# Side-chain replacements in a minibinder against RsfS

Target, the bacterial ribosomal silencing factor RsfS: MTDNQPVPRSPTPLPGPIGQAVDAAHQKKAGNLIVLDLRPSDAFTDYFVICSGRSTRQVKAIADGIEARLKAIGHRPDHVEGYVTANWVLIDCFDFVVHVFTPETRDFYALERLWGNAVRVDV

Starting binder, 87 residues: MSRIARKLAKEFENAAEEQNDEVKAEDEEKFKEFLSIYKGSFVNRLKKLLILSGELDSEEEREEDVEKFKKVLDEIIEEQLEKLRKK

Folding the sequences together gives this model.
């Protein structure tokens, strides 16, 4: 017995606060922006948002834009790590975590590979 | 440690081990940065999960659990750095 319904092509809808973080990152010209859906992976959070800034200065600008956007919609981040050095800024929003890297730091840590069982959502 | 703290410590250890498998001894400072950033995130997450779960009844008990957790993460970090240095 087979299921005759076609699989929808549309990307999985993202929760609103994640969409706002993605939009803020785009406005700051973040590179290689992806979302990982970790819910199947029994992870400590539901989603990762991962993107790149070309320099530590741009990484800070991207992180600032995301944090400001989340605060403006009443979804203030719980915790931020790594802002001073800004090779990697982690913005912990409990239900999702945002990672902003310089490109070489992103390639080194390769979080996308570490969570390779996650569903990627290109945005 | 609480059940929640034990689960998070195992997740931290697994992530640290997987990252360690990808790095060389010459990359110790970058690996330390990874562990430091991850530790900060995991500590904060434990604090919030203990409140939401109600597993521990008092703020004092929750604070004690967080402090034990930090020590366990520091032990994991030291073990991982020792492994890295022997490569």
């Amino acid at each position: 017995m087979t299921d005759n319904q076609p699989v929808p092509r549309s990307p999985t809808p993202l929760p609103g606060p994640i969409g706002q973080a993605v939009d803020a990152a785009h406005q700051k010209k973040a590179g290689n922006l992806i979302v990982l859906d970790l819910r199947p992976s029994d992870a400590f959070t539901d989603y990762f948002v991962i993107c790149s800034g070309r320099s530590t200065r741009q990484v800070k600008a991207i992180a600032d834009g995301i944090e400001a956007r989340l605060k403006a919609i009443g979804h203030r981040p719980d915790h931020v790590e790594g802002y001073v050095t800004a090779n990697w800024v982690l913005i912990d929003c409990f239900d999702f975590v945002v990672h902003v890297f310089t490109p070489e730091t992103r390639d080194f840590y390769a979080l996308e590979r570490l969570w390779g069982n996650a569903v990627r959502v290109d945005v | 440690m609480s059940r929640i703290a034990r689960k998070l410590a195992k997740e931290f250890e697994n992530a640290a081990e997987e990252q360690n498998d990808e790095v060389k001894a010459e990359d110790e400072e970058k690996f330390k940065e990874f562990l430091s950033i991850y530790k900060g995130s995991f500590v904060n997450r434990l604090k919030k999960l203990l409140i939401l779960s109600g597993e521990l009844d008092s703020e004092e008990e929750r604070e004690e659990d967080v402090e034990k957790f930090k020590k366990v993460l520091d032990e994991i970090i030291e073990e991982q750095l020792e492994k890295l240095r022997k490569k």

The binder's second helix lay across a site built from the target's hydrophobic F44, W88, L90, F94, F108 and Y109 and its acidic D78 and D92. The first helix and the connecting loop also reached target Y109 and F108.

All structures and outcomes here were computed, not measured. Each mutant was made from, and compared with, the incumbent, meaning the best design up to that point. Replacement positions always refer to the binder.

## 1. A to I at position 15

When A to I at position 15 went into the binder, predicted affinity rose sharply. The alanine, in the first helix, had made no lasting contact, whereas isoleucine rested against target F44 and W115. Binder Y38 also gained contact with target F44. The larger hydrocarbon probably filled space beside these aromatic rings. This mutant became the incumbent.

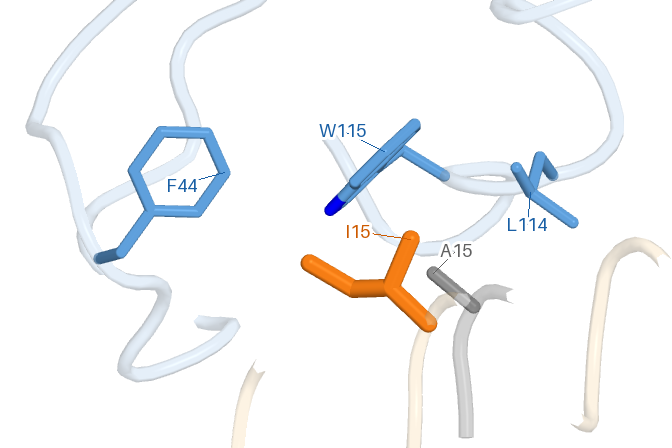
A to I at position 15, with the old side chain gray, the new one orange, and target F44, L114 and W115 blue. Each close-up shows one of several predicted models, with close polar atoms joined by dashes; the text follows the consensus of the predictions, so the two can differ.

## 2. K to F at position 30

K to F at position 30: modelled binding deteriorated versus the incumbent. Early in the second helix, lysine had lain against target F108 and made a backbone hydrogen bond to target Y109. Phenylalanine kept both and also leaned on Y109, so the contacts did not explain the decline. Lysine stayed.

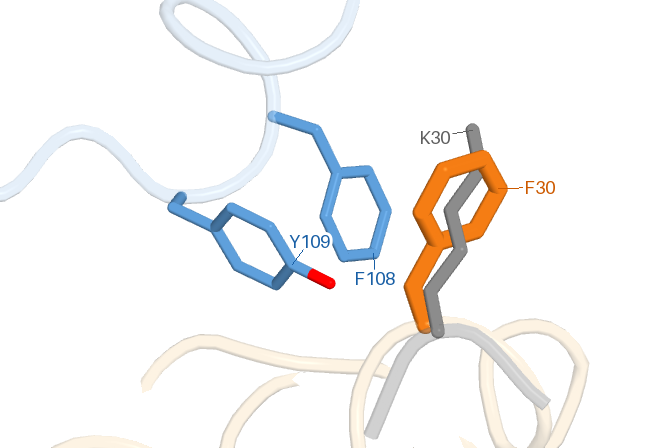
K to F at position 30, beside target F108 and Y109.

## 3. S to R at position 41

S to R at position 41 pushed predicted binding steeply downward. Serine, midway along the second helix, had touched target L90 and hydrogen-bonded to target D92. Arginine kept the former contact and formed a salt bridge with D92, but binder Y38 and R45 both stopped packing against target F44. Its bulk probably disturbed its neighbours more than the charge pair could repay.

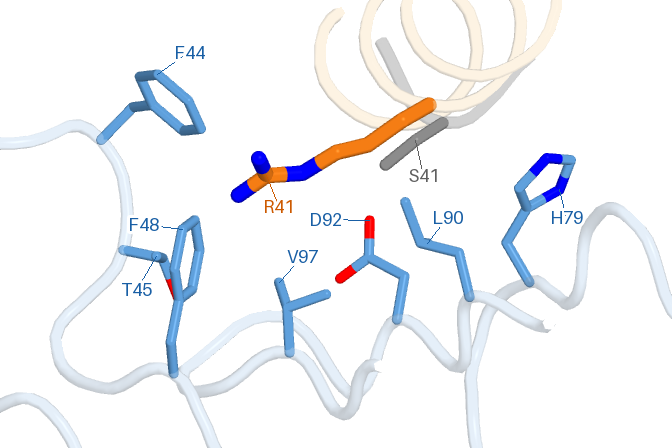
S to R at position 41, with target residues including F44, L90 and D92.

## 4. D to A at position 27 and F to G at position 42

Per the model, binding after D to A at position 27 and F to G at position 42 moved far downward. The loop aspartate had met target F108, and the second-helix phenylalanine target F44. The mutant could not be placed reliably on the target. Glycine removes a packing surface and tends to loosen helices, but neither replacement was tested alone.

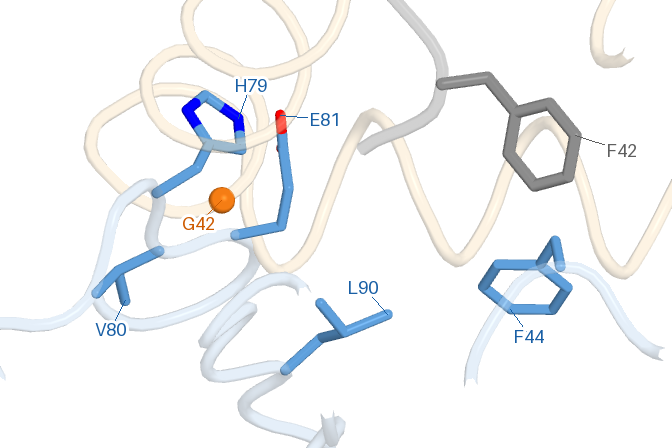
F to G at position 42, laid onto the incumbent's pose, near target F44, H79, E81 and L90.

## 5. F to P at position 34

With F to P at position 34, the binder was predicted to hold the target much less tightly. Phenylalanine had nestled among target W88, Y109 and L114. Proline fell short of L114, and binder D27 lost target F108. Proline also lacks the backbone hydrogen that helices rely on, so it may have distorted the second helix.

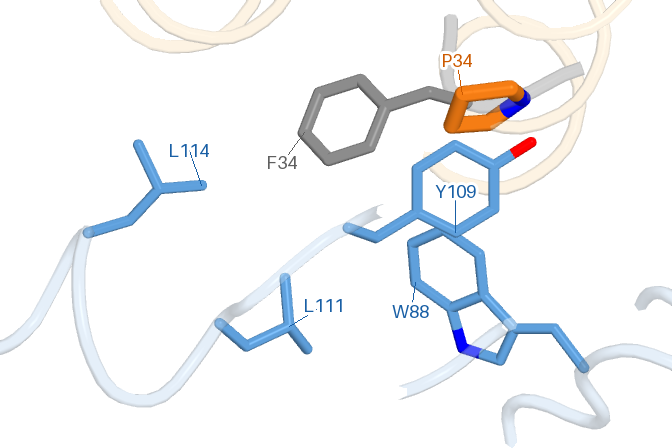
F to P at position 34, among target W88, Y109, L111 and L114.

## 6. E to I at position 18 and R to M at position 45

When E to I at position 18 and R to M at position 45 were introduced, computed affinity fell heavily. Glutamate had only grazed target L114. Arginine had lain against target F44 and F94, hydrogen-bonded to their backbones and formed a salt bridge with target D92. No trustworthy bound arrangement emerged for the mutant. Methionine's side chain cannot supply those polar links, a plausible cause that this pair did not isolate.

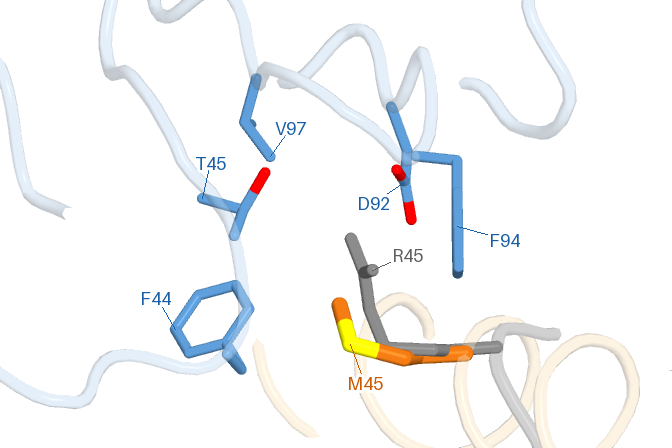
R to M at position 45, near target F44, T45, D92 and F94.

## 7. I to M at position 37 and R to H at position 45

I to M at position 37 with R to H at position 45: predicted binding improved over the incumbent. Methionine kept isoleucine's contacts with target E81, W88 and L90 and added G82. Histidine still met target F44 and F94, hydrogen-bonding to the backbone of only the former. It also reached target T45 and replaced the D92 salt bridge with a hydrogen bond.

Elsewhere, binder E11 gained target A43, binder Y38 gained target H99, and binder N44 hydrogen-bonded to target D92. A flexible chain and a compact polar ring may have seated the second helix better, though their shares were unknown. Both were carried forward.

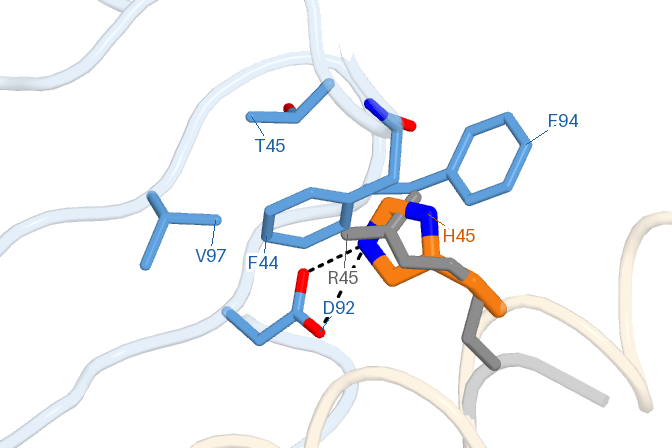
R to H at position 45, near target F44, T45, D92 and F94.

## 8. D to K at position 21 and E to Q at position 33

Basically, D to K at position 21 and E to Q at position 33 pushed modelled binding nowhere. Position 21 stayed clear of the interface. Glutamine preserved glutamate's hydrogen bond to target Y109, added one to N87 and touched W88. The extra contacts brought no evident benefit, and the incumbent remained.

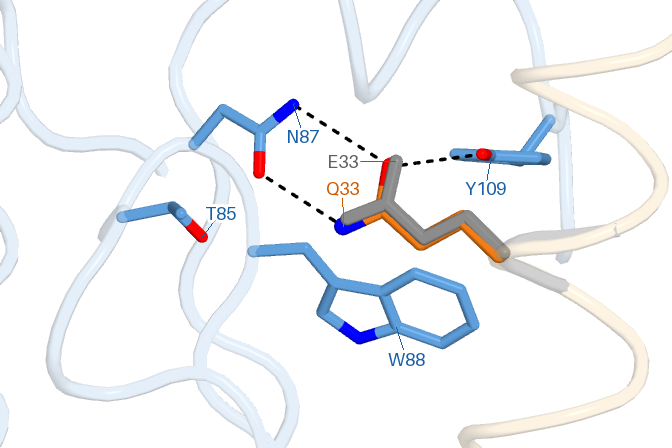
E to Q at position 33, beside target T85, N87, W88 and Y109.

## 9. V to M at position 23

Per the model, binding after V to M at position 23 moved neither clearly up nor down. Both side chains reached from the loop to target F108, suggesting that either hydrophobic group served. Binder Y38 lost target H99 without apparent cost. The incumbent kept valine.

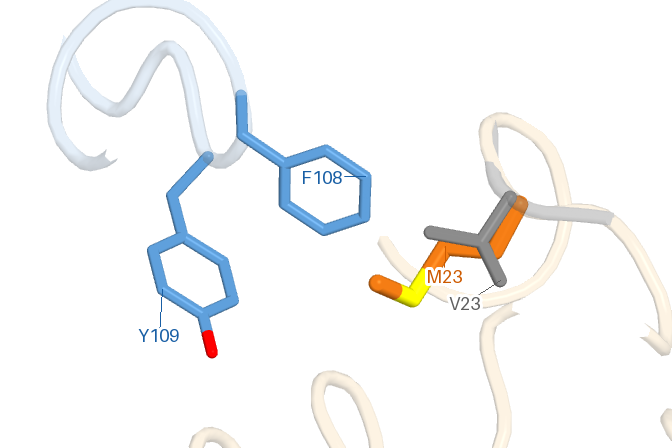
V to M at position 23, beside target F108 and Y109.

## 10. E to F at position 18 and K to I at position 30

With E to F at position 18 and K to I at position 30, the modelled binder appeared to bind less tightly. Phenylalanine turned a glancing contact with target L114 into packing against R113 and L114. Isoleucine retained lysine's contacts with target F108 and Y109, but binder E33 lost its hydrogen bond to Y109. Blame could not be assigned, although the result echoed the loss of lysine in mutant 2.

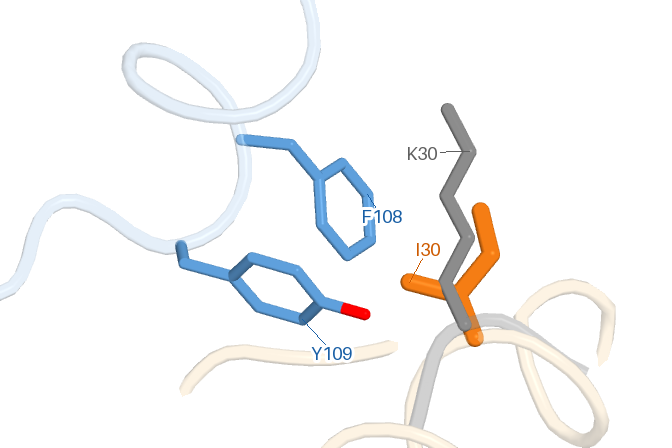
K to I at position 30, beside target F108 and Y109.

## 11. D to K at position 21

When D to K at position 21 went in alone, predicted affinity held. Neither side chain engaged the target from this first-helix position, which probably explained why reversing its charge mattered so little. The replacement was not kept.

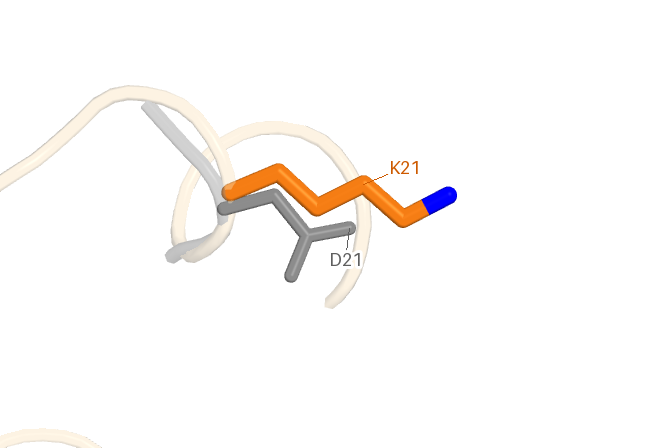
D to K at position 21, with no target residue close enough to draw.

## 12. E to D at position 29

E to D at position 29: computed binding held steady versus the incumbent. This shortened a second-helix side chain while preserving its charge, and neither version made a persistent target contact. Glutamate stayed.

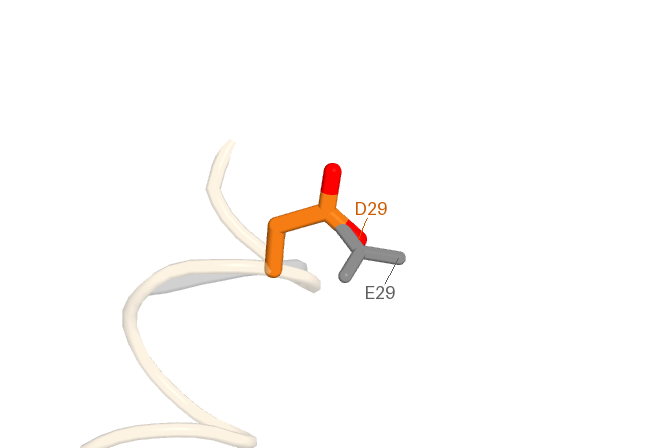
E to D at position 29, with no target residue within drawing range.

## 13. F to V at position 34 and L to W at position 49

F to V at position 34 and L to W at position 49 drove predicted binding far downward. Valine kept target W88 and Y109 but lost L114, while tryptophan met target F94 just as leucine had. Binder Y38 also lost target H99. The parallel with mutant 5 suggested that position 34 needed a large side chain, though tryptophan's bulk could also have contributed.

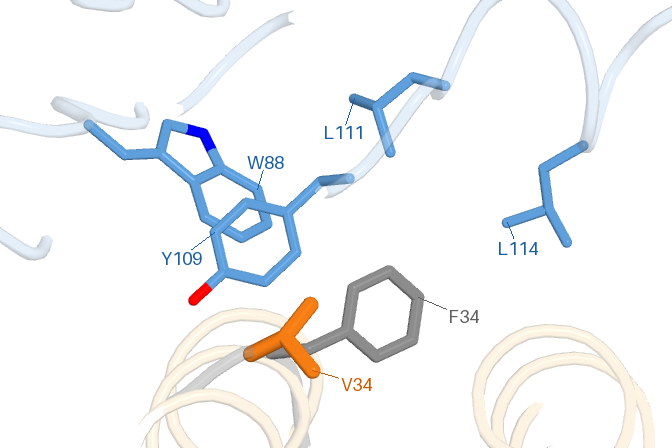
F to V at position 34, among target W88, Y109, L111 and L114.

## 14. E to H at position 11

Per the model, binding after E to H at position 11 dropped far below the incumbent's. Glutamate, in the first helix, had fitted against target A43 and F44 and hydrogen-bonded to the F44 backbone. Histidine merely brushed target D42, A43 and F44, and binder Y38 lost target H99. The rigid ring probably could not settle against this target loop as a flexible chain could.

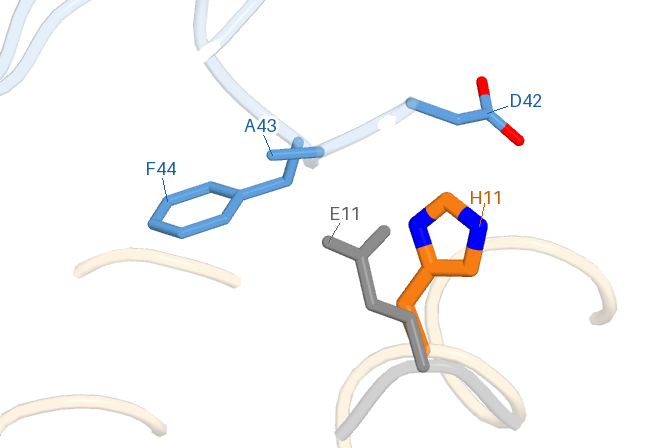
E to H at position 11, beside target D42, A43 and F44.

## 15. E to Q at position 18 and E to H at position 33

With E to Q at position 18 and E to H at position 33, the binder was predicted to bind about as tightly. Position 18 still only skimmed target L114. Histidine gave up the hydrogen bond to target Y109 for faint contacts with N87, W88 and Y109, suggesting that this bond was dispensable. Neither replacement was kept.

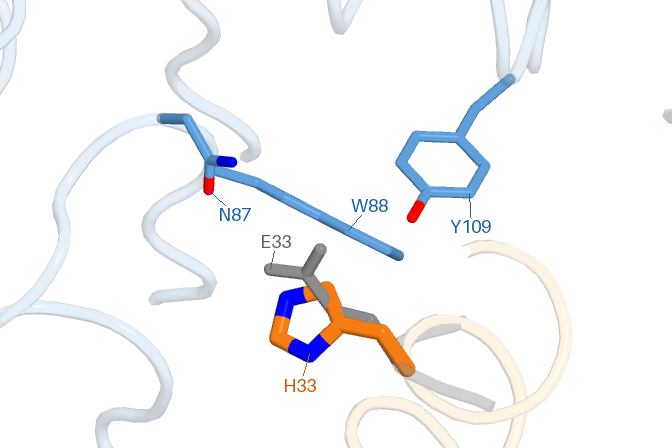
E to H at position 33, beside target N87, W88 and Y109.

## 16. V to M at position 23 and Y to M at position 38

When V to M at position 23 and Y to M at position 38 went in together, predicted affinity rose. The loop methionine reached target Y109 as well as F108. In the second helix, tyrosine had touched target F44, F48, W88, H99 and W115, of which methionine kept only F44 and W115. However, binder L8 gained target F44, binder F34 gained target L111, and binder Q19 hydrogen-bonded to the backbone of target Y109.

Since the position 23 replacement alone had been neutral in mutant 9, position 38 likely made the difference, by itself or in combination. Its slimmer side chain may have let neighbouring residues settle closer. Both replacements entered the incumbent.

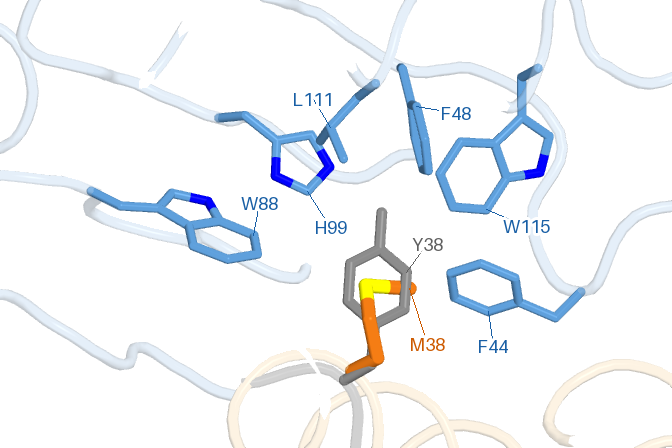
Y to M at position 38, among target F44, F48, W88, H99, L111 and W115.

## 17. E to M at position 11 and K to R at position 48

E to M at position 11 with K to R at position 48: modelled binding stayed about level. Methionine lost the backbone hydrogen bond to target F44 but lay along target D42, A43 and F44, hinting that close fit mattered more than that bond. Arginine preserved lysine's salt bridge to target D78 and contact with F94. Binder N44 gained target D78, while binder L8 lost target F44. The incumbent stood.

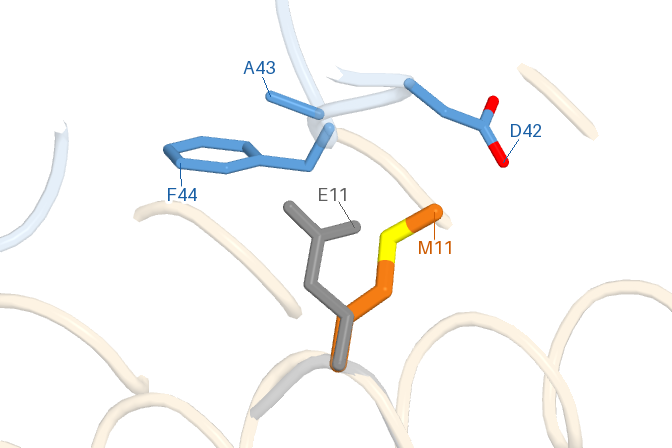
E to M at position 11, beside target D42, A43 and F44.

## 18. K to V at position 7 and F to Y at position 42

Basically, K to V at position 7 and F to Y at position 42 left computed binding where it was. Valine gave up a salt bridge with target D42, while tyrosine maintained the aromatic contact with target F44. New contacts, including a hydrogen bond from binder E11 to target W115, brought no net gain. Neither replacement was adopted.

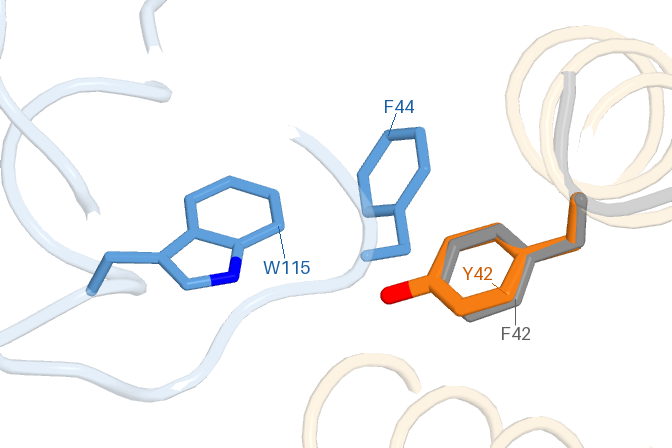
F to Y at position 42, beside target F44 and W115.

## 19. K to R at position 7

Per the model, binding after K to R at position 7 hardly moved. Despite keeping the positive charge, arginine lost the salt bridge from the first helix to target D42 and found no stable substitute. That pairing probably contributed little, and lysine stayed.

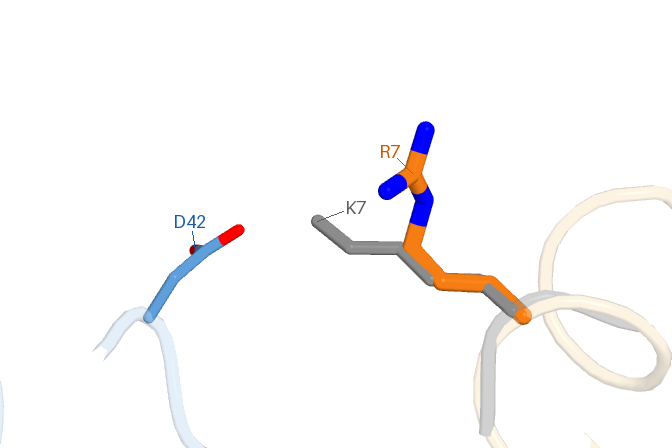
K to R at position 7, near target D42.

## The resulting design and what the target favored

The best design overall was mutant 16, with predicted binding far better than the start. It carried A to I at position 15, V to M at position 23, I to M at position 37, Y to M at position 38 and R to H at position 45, and its interface was modelled with confidence.

Final binder: MSRIARKLAKEFENIAEEQNDEMKAEDEEKFKEFLSMMKGSFVNHLKKLLILSGELDSEEEREEDVEKFKKVLDEIIEEQLEKLRKK

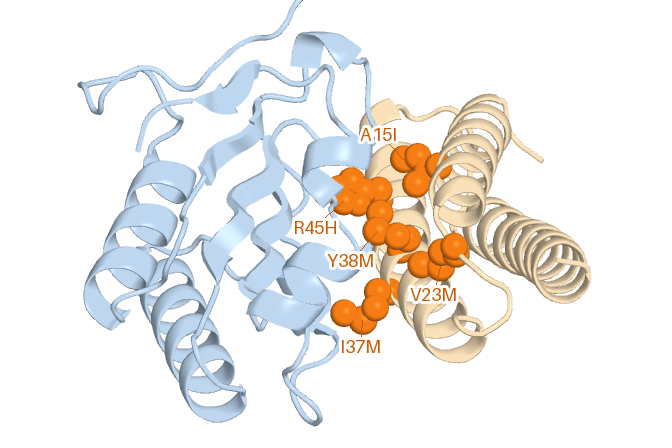
The whole final complex, with the target pale blue, the binder pale orange and side chains that differ from the start as orange spheres.

The predictions favored well-fitted hydrophobic side chains over the target's aromatic surface. Binder I15, M38 and an aromatic residue at position 42 covered the region of target F44 and W115. Binder F34 spanned target W88, Y109, L111 and L114, while binder M37 lay over target W88 and L90. Binder L49 and L52 met target F94.

Near target D92, the predictions favored compact hydrogen-bonding residues: serine at position 41 and histidine at position 45, the latter tested only alongside binder M37. Position 11 suited a flexible chain lying against target A43 and F44, position 30 did best with lysine, and a positive residue at position 48 paired with target D78. Positions 7, 21, 29 and 33 tolerated the replacements tried.

The predictions argued against arginine at position 41, histidine at 11, proline at 34 and phenylalanine at 30. Paired replacements also cast doubt on isoleucine at 30, valine at 34, glycine at 42 and methionine at 45. Overall, they favored side chains that fitted without displacing their neighbours over those that simply added contacts.